The target is the small subunit of acetolactate synthase from Eubacteriales.

Target sequence: MEKYNVLSVLVDNTPGLLLRVAGLFNRRAYNIASVVAAETEDPAITRMTIVVYSTDDTLEQVQKQLMKLVDVREVKVLNPHNAVCREHLLIKMENSEESRTAIVNIACLFDAKIIDSSEKSITFELTGEHDKLNSFINMLRPYGIKQLTKSGISAQERG

Starting minibinder sequence: GVELHIRREGDRAVIDVRDGDRSLRVELPVSEDLADDAEDFLAENRDLVDPLYRRARYAIAEAAMLIVEAGVPEVSVSLRRR

Predicted starting complex, target first:
Amino acid sequence: MEKYNVLSVLVDNTPGLLLRVAGLFNRRAYNIASVVAAETEDPAITRMTIVVYSTDDTLEQVQKQLMKLVDVREVKVLNPHNAVCREHLLIKMENSEESRTAIVNIACLFDAKIIDSSEKSITFELTGEHDKLNSFINMLRPYGIKQLTKSGISAQERG
Amino acid sequence: GVELHIRREGDRAVIDVRDGDRSLRVELPVSEDLADDAEDFLAENRDLVDPLYRRARYAIAEAAMLIVEAGVPEVSVSLRRR
Repeated sequence: MEKYNVLSVLVDNTPGLLLRVAGLFNRRAYNIASVVAAETEDPAITRMTIVVYSTDDTLEQVQKQLMKLVDVREVKVLNPHNAVCREHLLIKMENSEESRTAIVNIACLFDAKIIDSSEKSITFELTGEHDKLNSFINMLRPYGIKQLTKSGISAQERG
Repeated sequence: GVELHIRREGDRAVIDVRDGDRSLRVELPVSEDLADDAEDFLAENRDLVDPLYRRARYAIAEAAMLIVEAGVPEVSVSLRRR
């Protein structure tokens, strides 16, 4: 049974690390939904959060193949019941007479903050789980998204 | 730090670059030239990402290749100053 799985991968922070991972994914035709790369508290190490749509068998193959890369130090499969997954969103919306009330009401429903406001646009900030952010974006989409910036998924085991 | 986000929407790639309160967005066609086009966009907006410009160029080109060659629909990269 295929499902979305989250891998946390620690890699050496060297040029070309994403390209080497891309080559692996391309050769094996894995279904990768997203890749997020960010430096850790150690500037020599990057954490890659990779979302894979796969069976458990395919996920194990992905994990083993990633571990073979010389730059990879660790690959962990995150258990959704024992992991914290958060994502930060900034979204700039059209601010028109037609849209203003609706987008502000939607933002209130999601507990989003207004962090910038002008005659032409309103920018909202929201941090939360991936599905919550996607729901927020989808509800706003009919009203005109001017700009969208996401941090990507940050994830850690609980405890 | 500099945040790069690339998302494929059909035959277009939507690229967002942010440093603090400043941000820019561009839509580029998804093609074999995406990495080069993304690098050109960043070069024309170098002020946004300095002093991380060289690292941002590497990152955006590699992210574009993940989209085009590996079929990854969404890539984010965060770069911190050193």

Nothing here has been measured in the lab: all structures and all effects on binding are computed predictions.

Round 1 makes E74→V in the binder's fourth strand. The glutamate pairs its backbone with target V35 and forms a salt bridge with target K150, while lying near the like charge of target E87. Predicted affinity stays about level, and the mutation is not kept. Valine preserves the backbone hydrogen bond and rests against target S34, and binder R82 picks up target P43. Losing an attraction and a repulsion together may roughly cancel out.

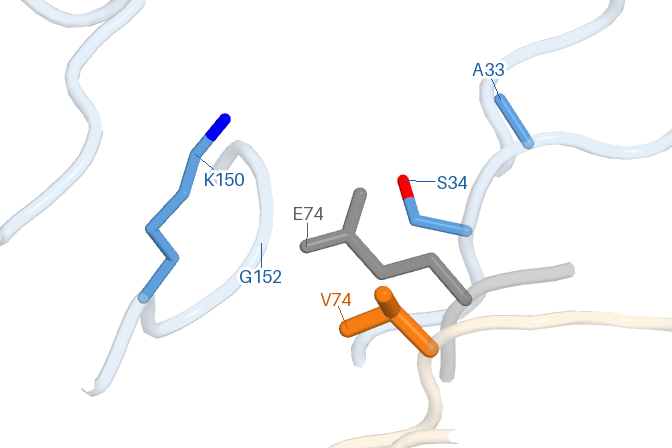
E74→V beside target A33, S34, K150 and G152, with the old side chain in gray, the new one in orange and target residues in blue. Throughout, dashed lines are the polar contacts of just the one model drawn; the text counts only contacts that most of the models share.

Round 2 tests R55→H in the binder's second helix, where the arginine forms a salt bridge with target E39. The variant performs much like the parent sequence in silico, so R55 stays. Histidine makes no lasting contact with the target, which suggests that the bridge contributes little, as is common for charge pairs exposed to water.

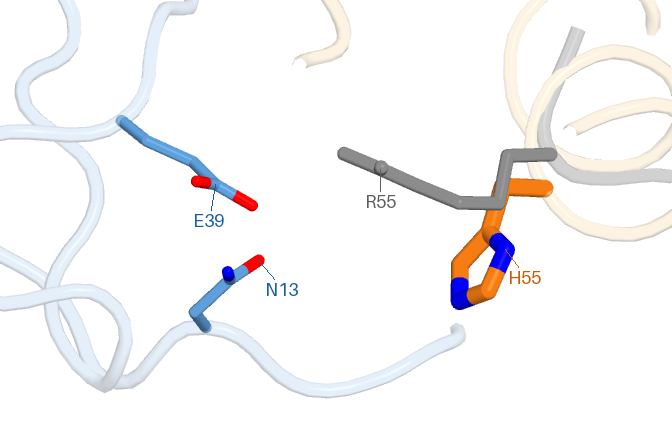
R55→H with target N13 and E39.

Round 3 combines S23→T/P73→K/S76→Y. Binder S23, in the third strand, hydrogen-bonds to target Q147, and P73, in the loop before the fourth strand, lies against target A33. S76, within that strand, pairs its backbone with target V35 and A37 and touches V36. Predicted affinity rises, and the triple mutant becomes the parent sequence.

T23 only grazes Q147. K73 keeps the A33 contact and adds a hydrogen bond to target N31 and a backbone bond with target I32. Y76 retains the strand pairing and extends its ring over target K150, S151 and G152, while binder E74 now touches target S34. Replacing proline may let the loop follow the target's strand more closely, and tyrosine covers surface that serine cannot reach, but this round cannot apportion the gain among the mutations.

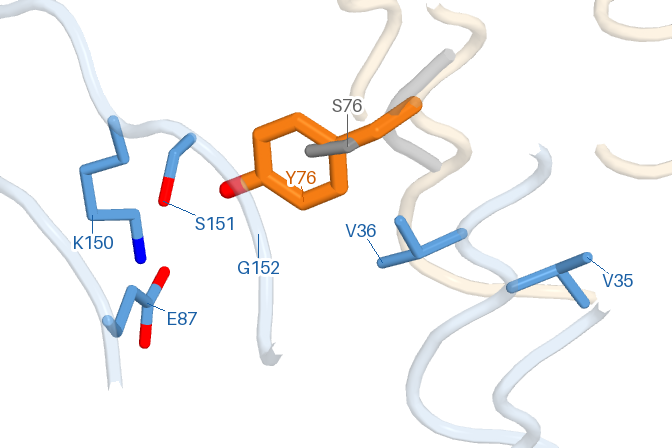
S76→Y among target V35, V36, E87, K150, S151 and G152.

In round 4 the mutation is E69→Q, at a position in the binder's second helix that only brushes target N26. It is predicted to strengthen binding and is carried forward. Glutamine makes faint contact with target A22, N26 and R27, and binder E62 gains a hydrogen bond to the backbone of target L18. Removing the charge may help the helix settle against the target, though such light contacts do not establish a cause.

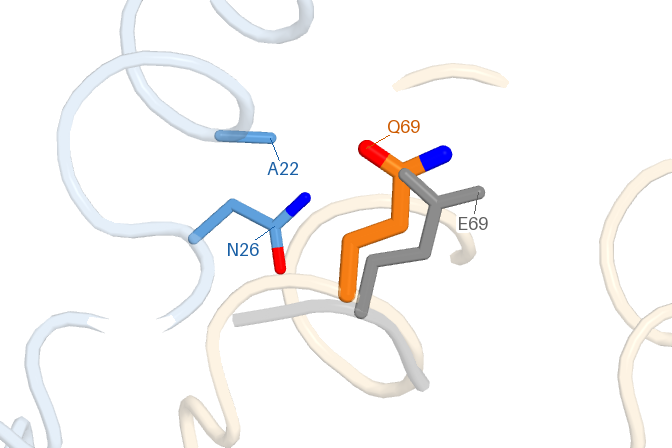
E69→Q next to target A22 and N26.

Round 5 tries A70→G, removing the methyl group that the binder rests on target F25. The prediction hardly moves, and alanine is retained. Glycine is only just in reach of target A22 and F25. Binder V72 now contacts F25, while binder V75 loses its contact with target V35. The neighboring valine may be compensating for the missing methyl.

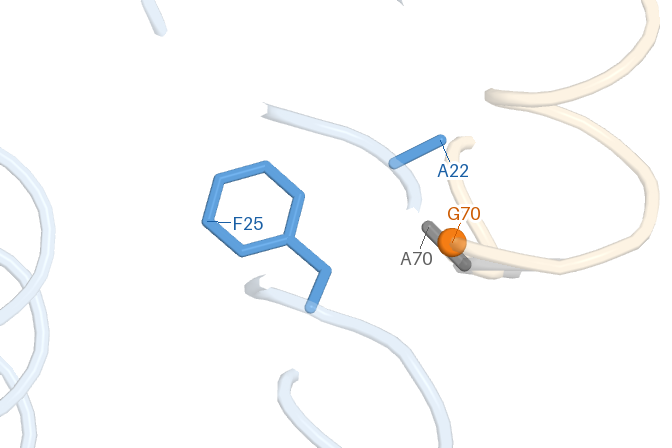
A70→G with target A22 and F25.

Round 6 introduces V72→L in the binder loop leading into the fourth strand. The valine sits against target I32, S34 and V35. Predicted affinity falls sharply, and the parent sequence stands. The model cannot place this variant on the target with confidence, so there are no new contacts to interpret. Leucine is just as hydrophobic but longer and differently branched, which suggests a tight limit on size or shape here.

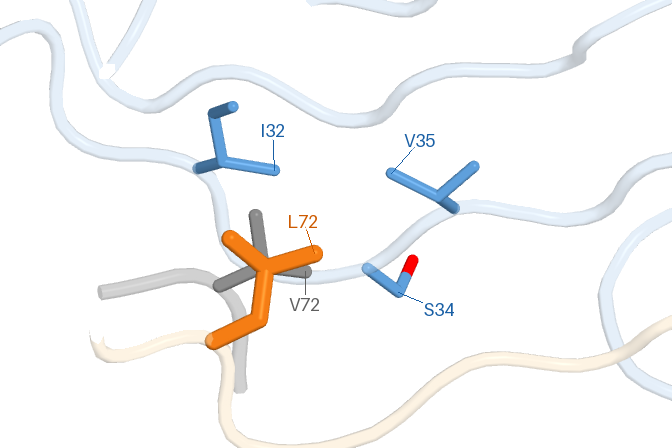
V72→L beside target I32, S34 and V35.

Round 7 makes Y76→D, replacing the binder ring that covers target V36, K150, S151 and G152. This variant underperforms by a wide margin in silico and is dropped. Aspartate keeps the strand pairing, touches V36 and S151 and hydrogen-bonds to the G152 backbone, and binder H5 gains a bond to the K150 backbone. However, position 76 no longer lies against K150, binder E62 loses its bond to target L18, and binder V75 leaves target V35. The new hydrogen bonds probably cannot repay the loss of aromatic surface and the cost of a negative charge in the vicinity of target E87.

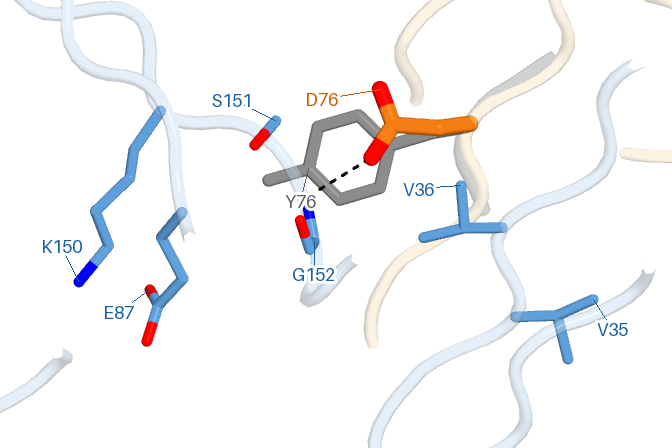
Y76→D among target V35, V36, E87, K150, S151 and G152.

Round 8 applies V72→Y/E74→Y/Y76→W. Binder V72 contacts target I32, S34 and V35. E74 pairs with the backbone of target A33 and V35, touches S34 and bridges to K150, and Y76 pairs with V35 and A37 while covering V36 and the K150–G152 stretch. Together the mutations are predicted to weaken binding greatly, and none is kept. No reliable bound arrangement emerges. Crowding at position 72 would agree with round 6, but the effects of the individual aromatics cannot be separated.

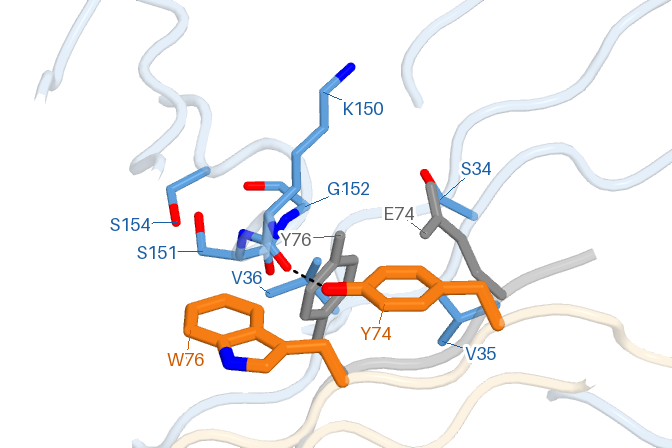
Y76→W and E74→Y with target S34, V35, V36, K150, S151, G152 and S154.

Round 9 tests R46→G in a binder loop, where the arginine has no stable contact with the target. The variant outperforms the parent sequence in silico and replaces it. Glycine does not reach the target either. Elsewhere, binder Q69 settles onto target N26, and binder K73 loses its hydrogen bond to target N31. These shifts do not clearly explain the gain. Glycine can adopt backbone angles that strain other residues, so it may help the binder's own loop.

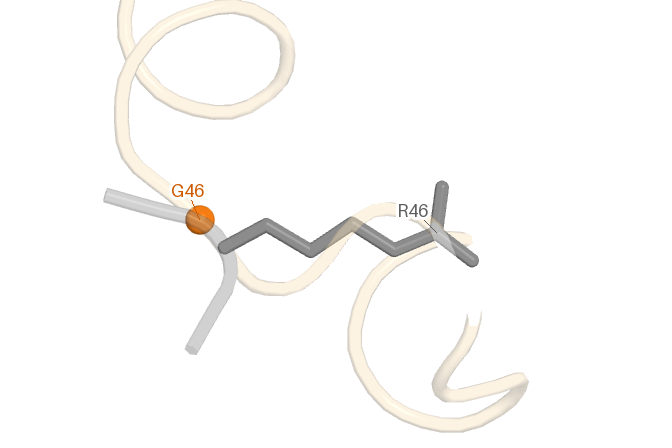
R46→G, with no target residue close enough to be drawn.

Round 10 brings I60→A, at a position in the binder's second helix that does not engage the target. Predicted affinity is essentially unchanged, and isoleucine remains. Alanine also stays clear of the target, so the interface appears not to depend on bulk here.

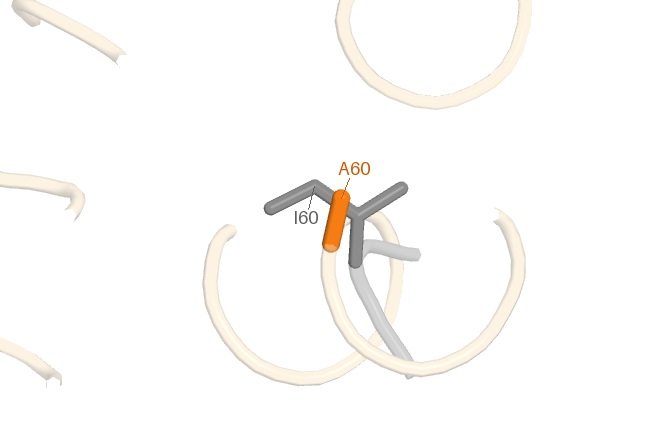
I60→A, with no target residue near enough to show.

In round 11, S31→D alters a binder loop residue with no lasting target contact. Predicted affinity falls, so serine is kept. Aspartate makes no such contact either, and the interface offers no explanation. An added negative charge in this already acidic stretch of the binder might disturb its local structure.

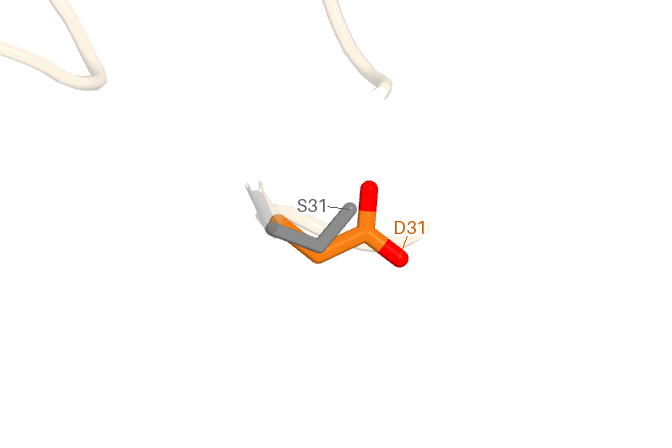
S31→D, with no target residue within drawing range.

Round 12 makes L66→F in the binder's second helix, where leucine nestles against L18, V21 and A22 of the target's helix. The mutation is predicted to weaken binding severely and is discarded. Phenylalanine keeps those contacts and also reaches target F25 and V35, but binder E62 loses its bond to the L18 backbone and binder V72 loses V35. The larger ring probably wedges the surfaces apart, touching more of the target at the expense of its neighbors' fit.

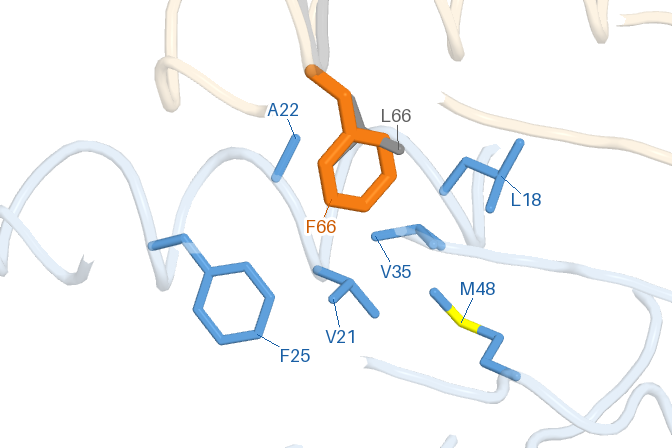
L66→F among target L18, V21, A22, F25, V35 and M48.

Round 13 tries Y53→F, taking the hydroxyl off a residue in the binder's second helix that has no persistent target contact. The two designs are comparable in silico, and tyrosine stays. Phenylalanine likewise does not engage the target, so the hydroxyl seems to matter little.

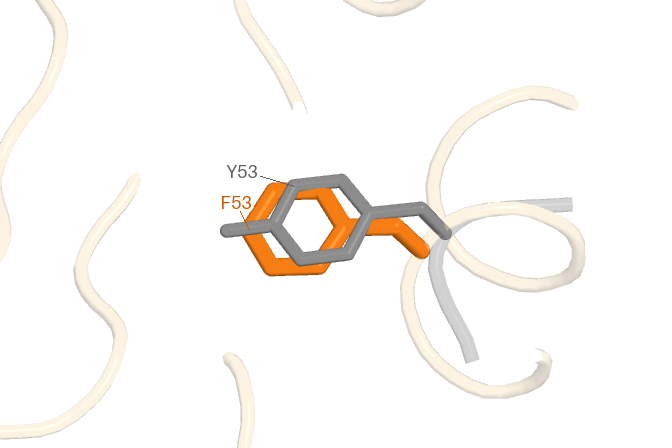
Y53→F, with no target residue close enough to appear.

Round 14 tests Y58→V in the same helix. This binder tyrosine touches target P15 in the starting design but has no stable target contact in the current parent sequence. Predicted affinity holds steady, and the mutation is not adopted. Valine makes no target contact, although binder K73 regains its hydrogen bond to target N31. Neither the ring nor that bond appears decisive.

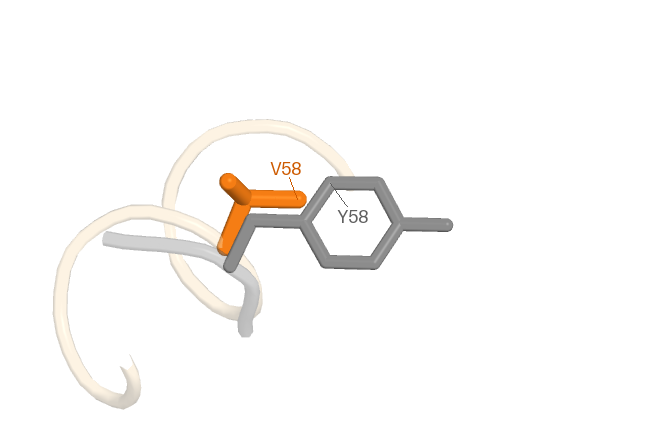
Y58→V, with no nearby target residue to draw.

Round 15 makes Q69→H, replacing the binder glutamine that lies against target N26. The predicted effect on binding is negligible, so glutamine remains. Histidine skims target N26 and R27, and binder V72 loses its contact with target S34. Together with round 4, this suggests that the position prefers a largely uncharged polar residue to glutamate, without needing an exact shape.

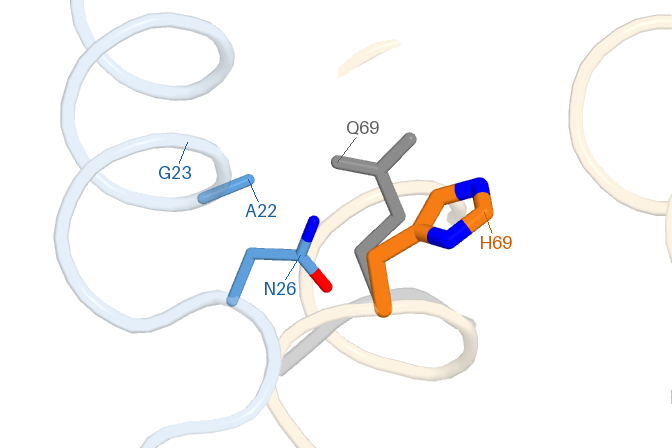
Q69→H next to target A22, G23 and N26.

The best design overall is the parent sequence from round 9, carrying S23→T/R46→G/E69→Q/P73→K/S76→Y. It far outperforms the starting design in silico, and its interface is modelled with confidence.

Final sequence: GVELHIRREGDRAVIDVRDGDRTLRVELPVSEDLADDAEDFLAENGDLVDPLYRRARYAIAEAAMLIVQAGVKEVYVSLRRR

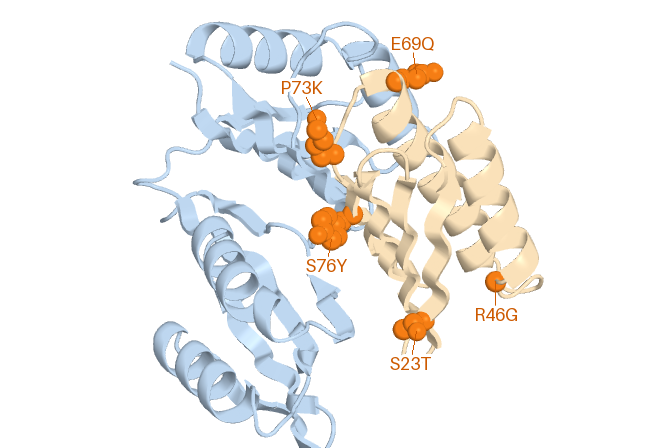
The final complex, with the target in pale blue, the binder in pale orange and side chains that differ from the start as orange spheres.

The predictions favor a binder that both extends the target's sheet and fits closely against the adjacent helix. Binder K73, E74, Y76 and S78 pair through their backbones along target I32–A37, with V75 resting on target V35. Position 73 therefore seems suited to a residue with a free backbone NH, though it is never changed alone. Position 74 accepts glutamate or valine, whereas position 76 does best with a tyrosine lying over target V36 and K150–G152.

On the helical side, binder E62 hydrogen-bonds to the backbone of target G16, L18 and L19, and M65 covers L19, although neither is varied. The predictions favor moderately sized aliphatic residues at the core: leucine at 66 against target L18, V21 and A22, and valine at 72 against target I32, S34 and V35. Position 70 can be alanine or glycine beside target F25, and position 69 suits glutamine or histidine near target N26. The salt bridges from binder positions 55 and 74 appear dispensable. Away from the interface, glycine is favored in the binder loop at 46. The changes to avoid, by these predictions, are larger side chains at binder positions 66 and 72 and aspartate at 76 or 31.